The starting design was an 87-residue helical minibinder, modelled against a protein tyrosine phosphatase from Intrasporangiaceae.

Target: MTQDGSTAGAGQVLVVCTGNVCRSPYMERRLAQALDGSGVIVASAGTGALVGQPIDPDSASLLSSVGARTDNYVARQVTPQIIGEADLVLAAARSHRGEIVQMYPKALRFAFTWGDFADLVADLHPAGIGLPEAGESWVAHVASVAASRRGTVPPRPKKESDIIDPYRQDSQVFEAMAEAIENDLPAIVNILTPPLRG

Starting binder: MKNYSEEIKKKGKELYEKEVKGKTIEEVLEKLDEYSGGLFEDAYEYYKSKNLSPDEFEEFFELLDNFPENLFVYAYAFILYLKENNK

The binder sat across a helical stretch of the target and a neighbouring loop. From its third helix, Asp42 formed a salt bridge with target Arg97, Leu39 lay against Leu108 and Arg150, and Tyr46 touched Pro105. Just before that helix, the Gly37 backbone hydrogen-bonded to target Arg94 and Arg97. Binder Phe60 and Leu64 covered the target's Pro105, Leu108 and Arg109, while Tyr35, Pro68 and Leu71 met the loop around target Gly151.

All structures and binding changes here were computed, not measured. Each mutant was built on the best design so far, which I call the reference.

The D42E+L71Q mutant was predicted to associate less readily than the starting reference. Binder Asp42 had paired with target Arg97, and Leu71, in the fifth helix, had rested on Arg150 and Gly151. The mutant could not be placed reliably, so its contacts were unknown. A longer acid or a polar group in place of leucine could each have been responsible.

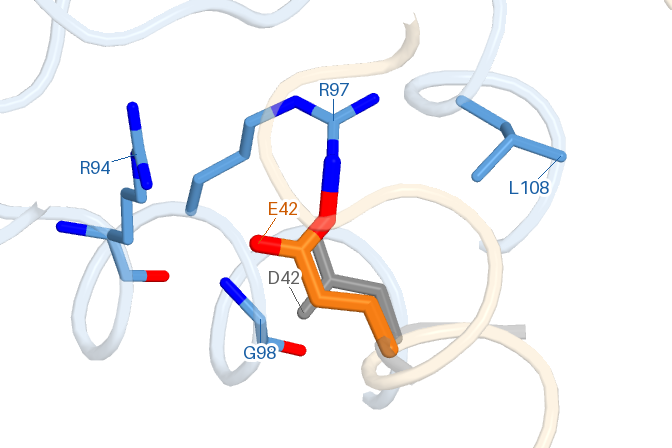
D42E near target Arg94, Arg97, Gly98 and Leu108, with the old side chain gray, the new one orange and target residues blue. Here and below, any dashes link polar atoms that lie close in one sampled model; the text goes by what most predictions agree on, which may be fewer bonds.

Putting E45N into the binder raised predicted affinity, and this became the reference. Position 45, in the third helix, only grazed target Gln102 as either residue. Elsewhere, binder Asn70 gained a hydrogen bond to the target's Gly151 backbone. Removing the charge may have let the binder settle differently, but the local contacts did not explain the gain.

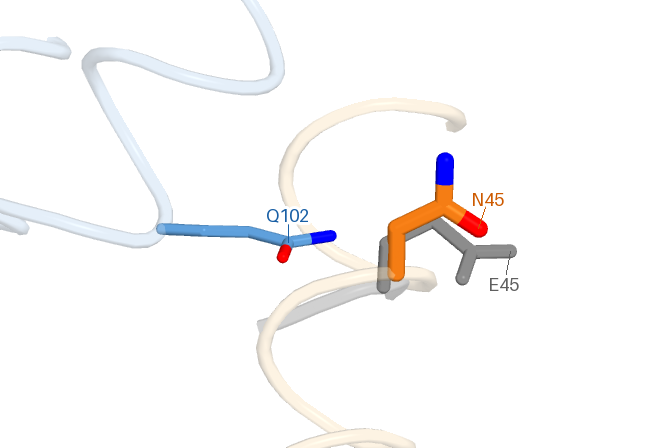
E45N beside target Gln102.

Versus the reference, G38A+F67Y was a much weaker binder in the prediction. Both loop positions had been marginal to the interface. Now Ala38 pressed against target Arg94, while Tyr67 touched Ala147 and hydrogen-bonded to Arg150 and the Leu108 backbone. However, binder Gly37 lost its bonds to Arg94 and Arg97. The added bulk plausibly displaced that loop, at a cost the new contacts did not cover.

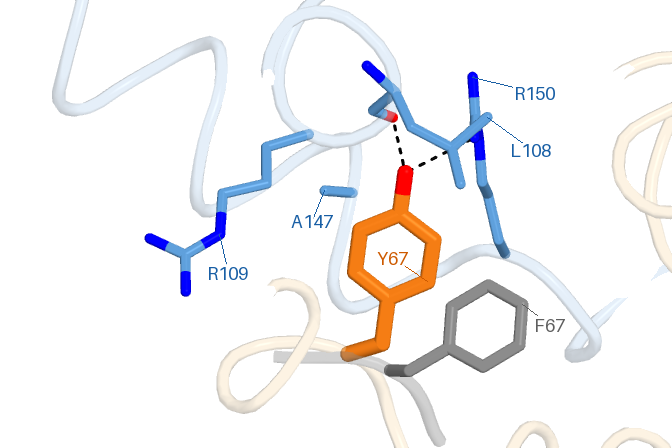
F67Y among target Leu108, Arg109, Ala147 and Arg150.

Checked in silico, L64N+L71K looked like a major downgrade. Binder Leu64 had leaned on target Leu108 and Arg109, and Leu71 on Arg150 and Gly151. No trustworthy pose emerged for the mutant. Both replacements removed hydrophobic surface, and the lysine may also have been repelled by the target's arginines.

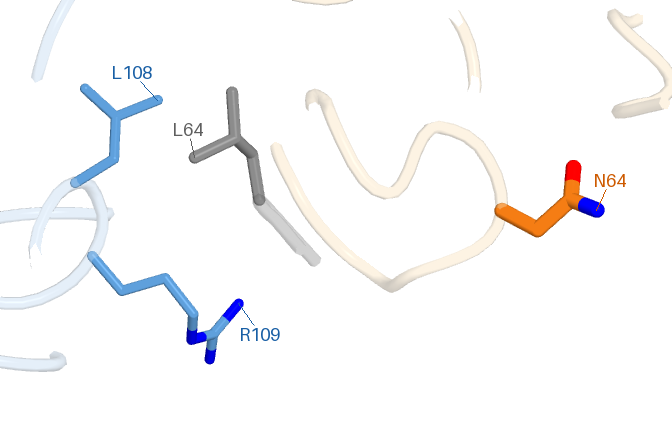
L64N near target Leu108 and Arg109, with the mutant overlaid on the earlier design's pose.

E34P+L71P was a large predicted loss for binding. Binder Glu34, in the second helix, had only brushed target Pro155, whereas Leu71 had sat firmly in the interface. Again the placement was uncertain. Proline lacks the backbone NH used in helical hydrogen bonds, so either replacement could have distorted its helix.

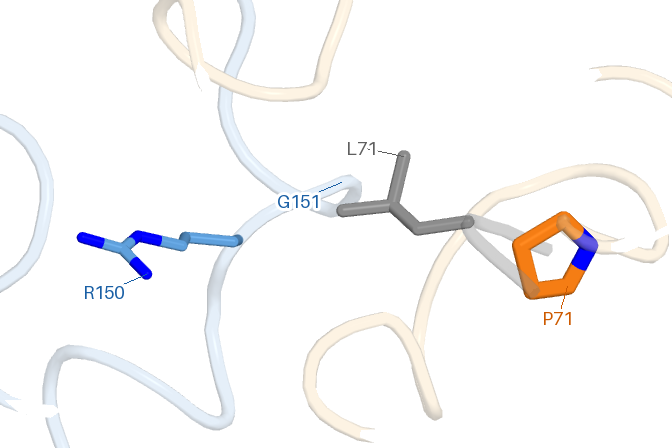
L71P near target Arg150 and Gly151.

Incorporating D42E+N66G reduced computed affinity. Binder Glu42 kept the salt bridge to target Arg97, so the longer acid could still reach its partner. Gly66 gave up asparagine's hydrogen bond to target Ser144 and merely skimmed Ser148. Binder Leu63 and Phe67 picked up contacts with Pro105 and Ala147, but these may not have offset the lost bond and a floppier loop.

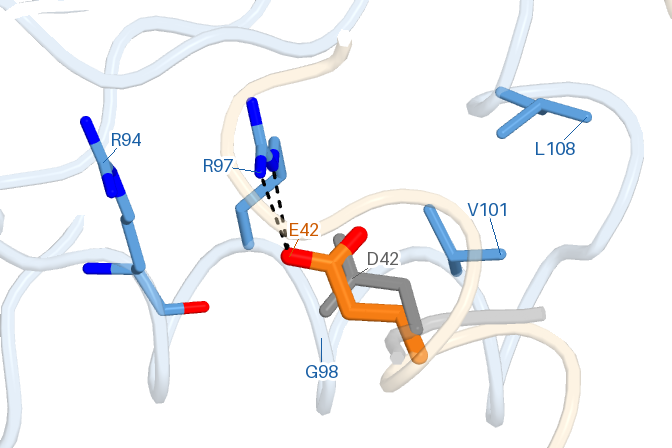
D42E with target Arg94, Arg97, Gly98, Val101 and Leu108.

The G37Q+L63W mutant was predicted to associate about as readily as the reference, which stayed in place. Binder Gln37 lost the bond to target Arg94 but kept the one to Arg97, reached Leu120 and hydrogen-bonded to the Asp116 backbone. Trp63, in the fourth helix, added contact with target Pro105 but dropped a backbone bond to Arg109. The trades apparently cancelled.

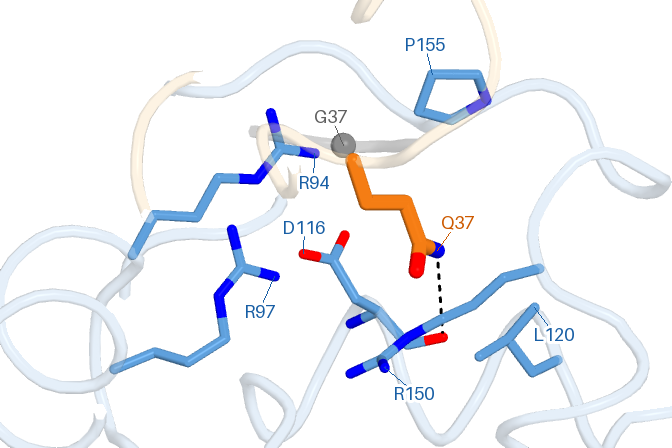
G37Q among target Arg94, Arg97, Asp116, Leu120, Arg150 and Pro155.

With G37L alone, modelled affinity fell. Like glutamine, leucine kept the backbone bond to target Arg97 and lost the one to Arg94. It touched Asp116, Leu120 and Pro155, but its side chain could offer no compensating hydrogen bond. Binder Asp42, Leu63 and Pro68 also lost contacts, suggesting that the disturbance spread.

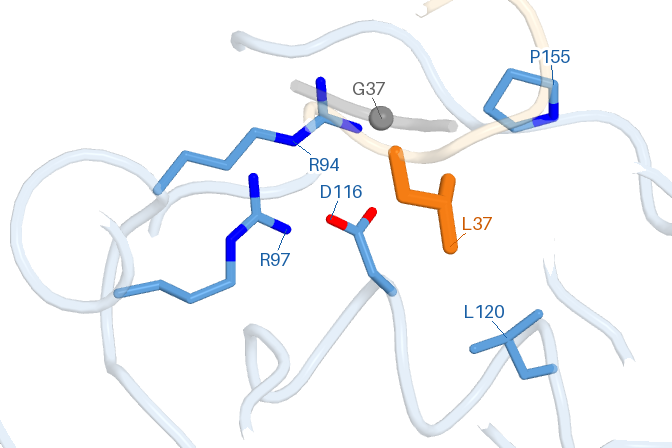
G37L among target Arg94, Arg97, Asp116, Leu120 and Pro155.

Against the reference, P68S+N70K was probably the stronger binder, and it was carried forward. Binder Pro68 had lain against target Ser148 and Arg150, whereas Ser68 hydrogen-bonded to the Arg150 backbone. Lys70 rested on target Gly151, giving up asparagine's bond there. Binder Ser49 also gained a bond to Gln102, and Asn66 one to the Arg109 backbone. Removing proline may have freed the loop to fit better, though neither replacement was tested alone.

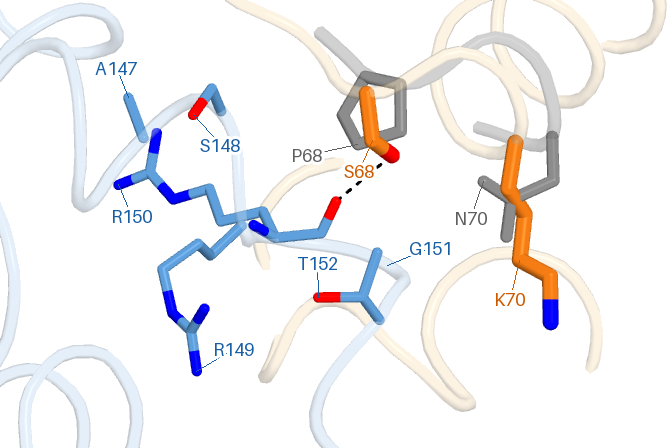
P68S and N70K beside the target segment from Ala147 to Thr152.

In silico, F61L+L64I looked like a big upgrade, and it became the reference. Position 61, in the fourth helix, had no persistent target contact before or after, and Ile64 met target Leu108 and Arg109 just as leucine had. Binder Phe67 newly reached Leu108, while Leu63 lost its backbone bond to Arg109. Repacking within the binder may have seated the loop better, but such modest contact changes did not account for the size of the gain.

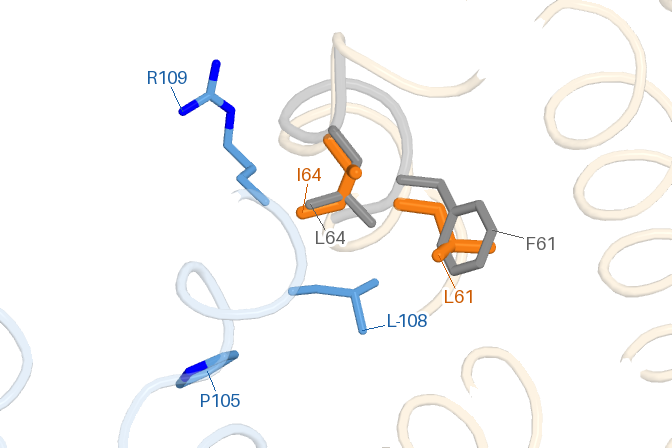
L64I and F61L with target Pro105, Leu108 and Arg109.

S36L was roughly binding-neutral in the model and was not kept. Binder Ser36 had been at the fringe of target Arg97 and Pro155, while leucine settled against Arg150. That new contact may have balanced the losses: Tyr35's backbone bond to target Gly151, Gly37's bond to Arg94 and Asp42's contact with Val101.

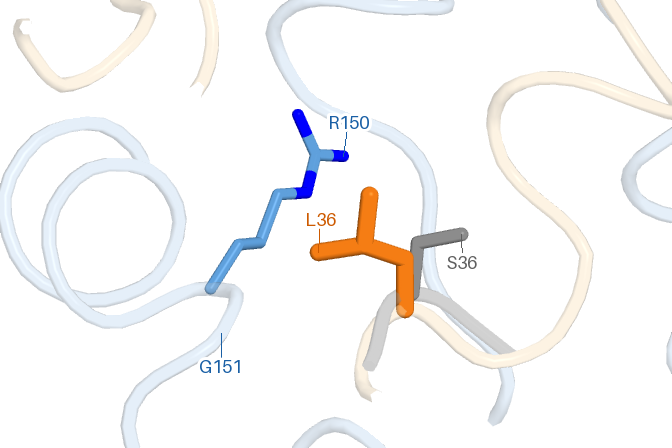
S36L beside target Arg150 and Gly151.

Incorporating Y35F+D42E sharply reduced predicted affinity. Binder Phe35 kept tyrosine's backbone bond to target Gly151 and its contacts with Gly151 and Pro154. Glu42 still paired with target Arg97 but no longer touched Val101. So little changed that the contacts left the large drop unexplained, and either the missing hydroxyl or the longer acid could have mattered.

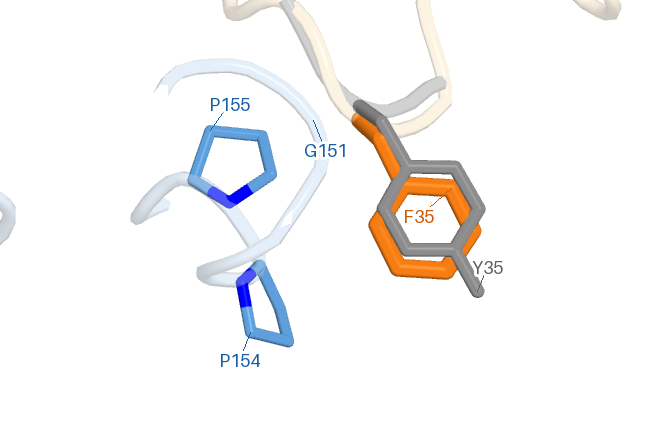
Y35F against target Gly151, Pro154 and Pro155.

The L63F+N66R mutant was expected to associate less readily than the reference. Phe63 made firmer contact with target Lys106. Binder Asn66 had bonded to the backbones of target Arg109 and Ser148, but Arg66 bonded to Ser144 instead. Ser68 gained backbone bonds and Leu39 reached Arg97, yet Phe67 left Leu108 and Lys70 left Gly151. A long cation may have been a poor fit between the target's arginines.

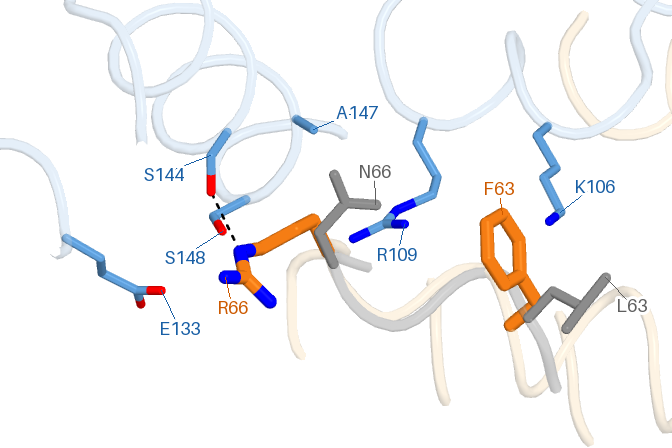
N66R and L63F with target Lys106, Arg109, Glu133, Ser144, Ala147 and Ser148.

When Y35K+D65Q went into the binder, computed affinity fell steeply. Lys35 kept the backbone bond to target Gly151 but lost the ring's contacts with Gly151 and Pro154. Binder Asp65 had formed a salt bridge with target Arg109, whereas neutral Gln65 made no lasting contact. Asn66 also let go of Arg109, and Phe67 of Leu108. Both replacements made the binder more positive, which likely suited this basic surface badly.

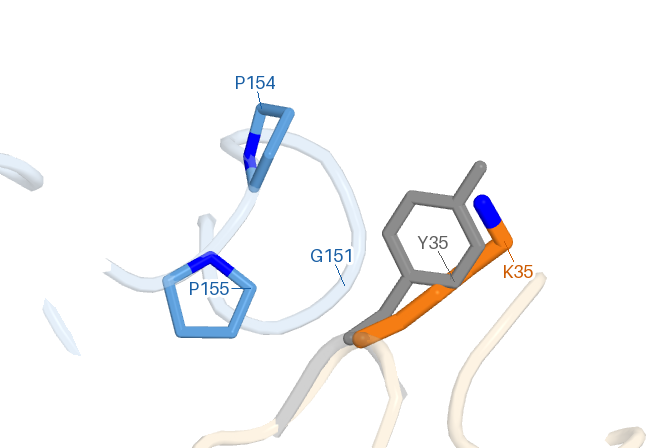
Y35K near target Gly151, Pro154 and Pro155.

Compared with the reference, F60W+L71F was probably the weaker binder. Binder Trp60 covered target Pro105 and Leu108 as phenylalanine had, while Phe71 kept Gly151 but lost Arg150. Leu39 gained contact with target Arg97, and Asp42 slipped off Val101. The larger rings may have fitted less snugly, although both positions stayed hydrophobic.

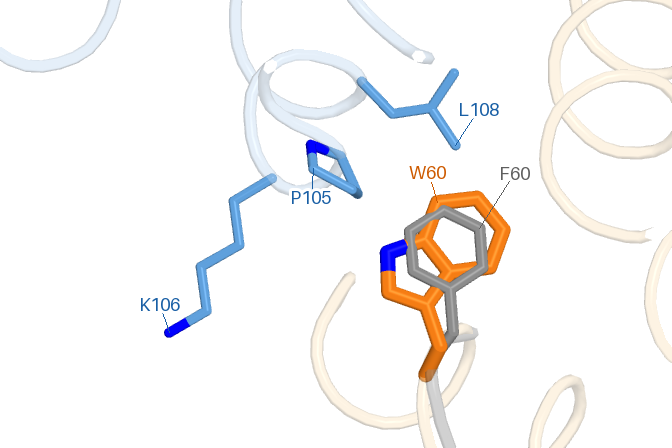
F60W over target Pro105, Lys106 and Leu108.

The in silico check on Y35M+I64Y pointed to a downgrade. Binder Met35 preserved tyrosine's contacts and added target Thr152. Tyr64 stayed on target Leu108 and Arg109 and hydrogen-bonded to the Pro105 backbone, and Leu63 regained its bond to Arg109. But binder Asn66 lost its hold on Arg109 and Ala147, perhaps because the nearby ring shifted the loop.

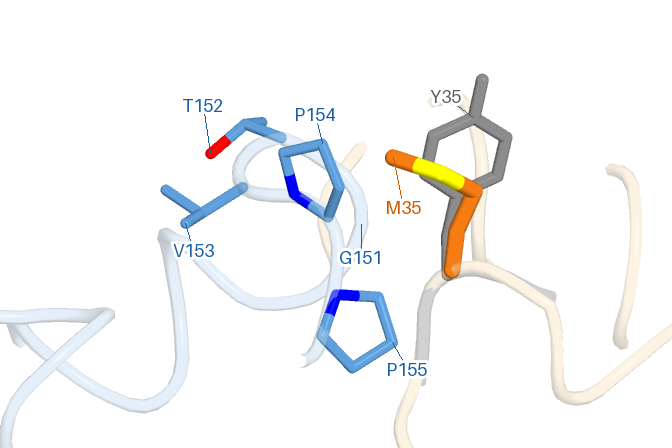
Y35M beside the target loop from Gly151 to Pro155.

The best design overall was E45N+F61L+L64I+P68S+N70K, with a confidently modelled interface and far better predicted binding than the start.

Final binder: MKNYSEEIKKKGKELYEKEVKGKTIEEVLEKLDEYSGGLFEDAYNYYKSKNLSPDEFEEFLELIDNFSEKLFVYAYAFILYLKENNK

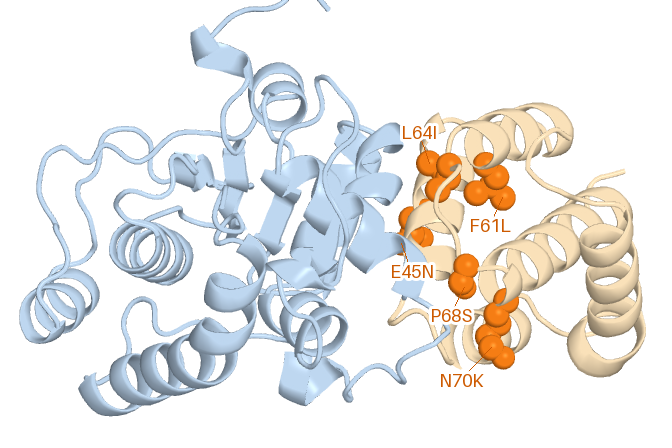
The final complex, with the target pale blue, the binder pale orange and side chains that differ from the start as orange spheres.

For this target, the predictions favored acids facing the exposed arginines: binder Asp42 against Arg97 and Asp65 against Arg109. They favored hydrophobic cover of target Pro105 and Leu108, supplied by binder Leu39, Tyr46, Phe60, Ile64 and Phe67, with leucine behind the interface at 61. On the target's Gly151 loop they favored binder Tyr35 and Leu71, with Lys70 alongside. Small residues carried the hydrogen bonds, with binder Gly37 meeting Arg94 and Arg97, and Asn66 and Ser68 meeting the target backbone. At binder position 45, neutral asparagine was preferred to glutamate.

The predictions argued against leucine at binder position 37. Mutants also fared worse whenever they replaced Tyr35, Asn66 or Leu71, lengthened Asp42, neutralized Asp65, enlarged Gly38 or Phe60, or put a polar group at 64. Those replacements all came in pairs, so they are cautions rather than individual verdicts. Extra bulk often made new contacts while displacing old ones, and the largest predicted gain came from conservative hydrophobic swaps.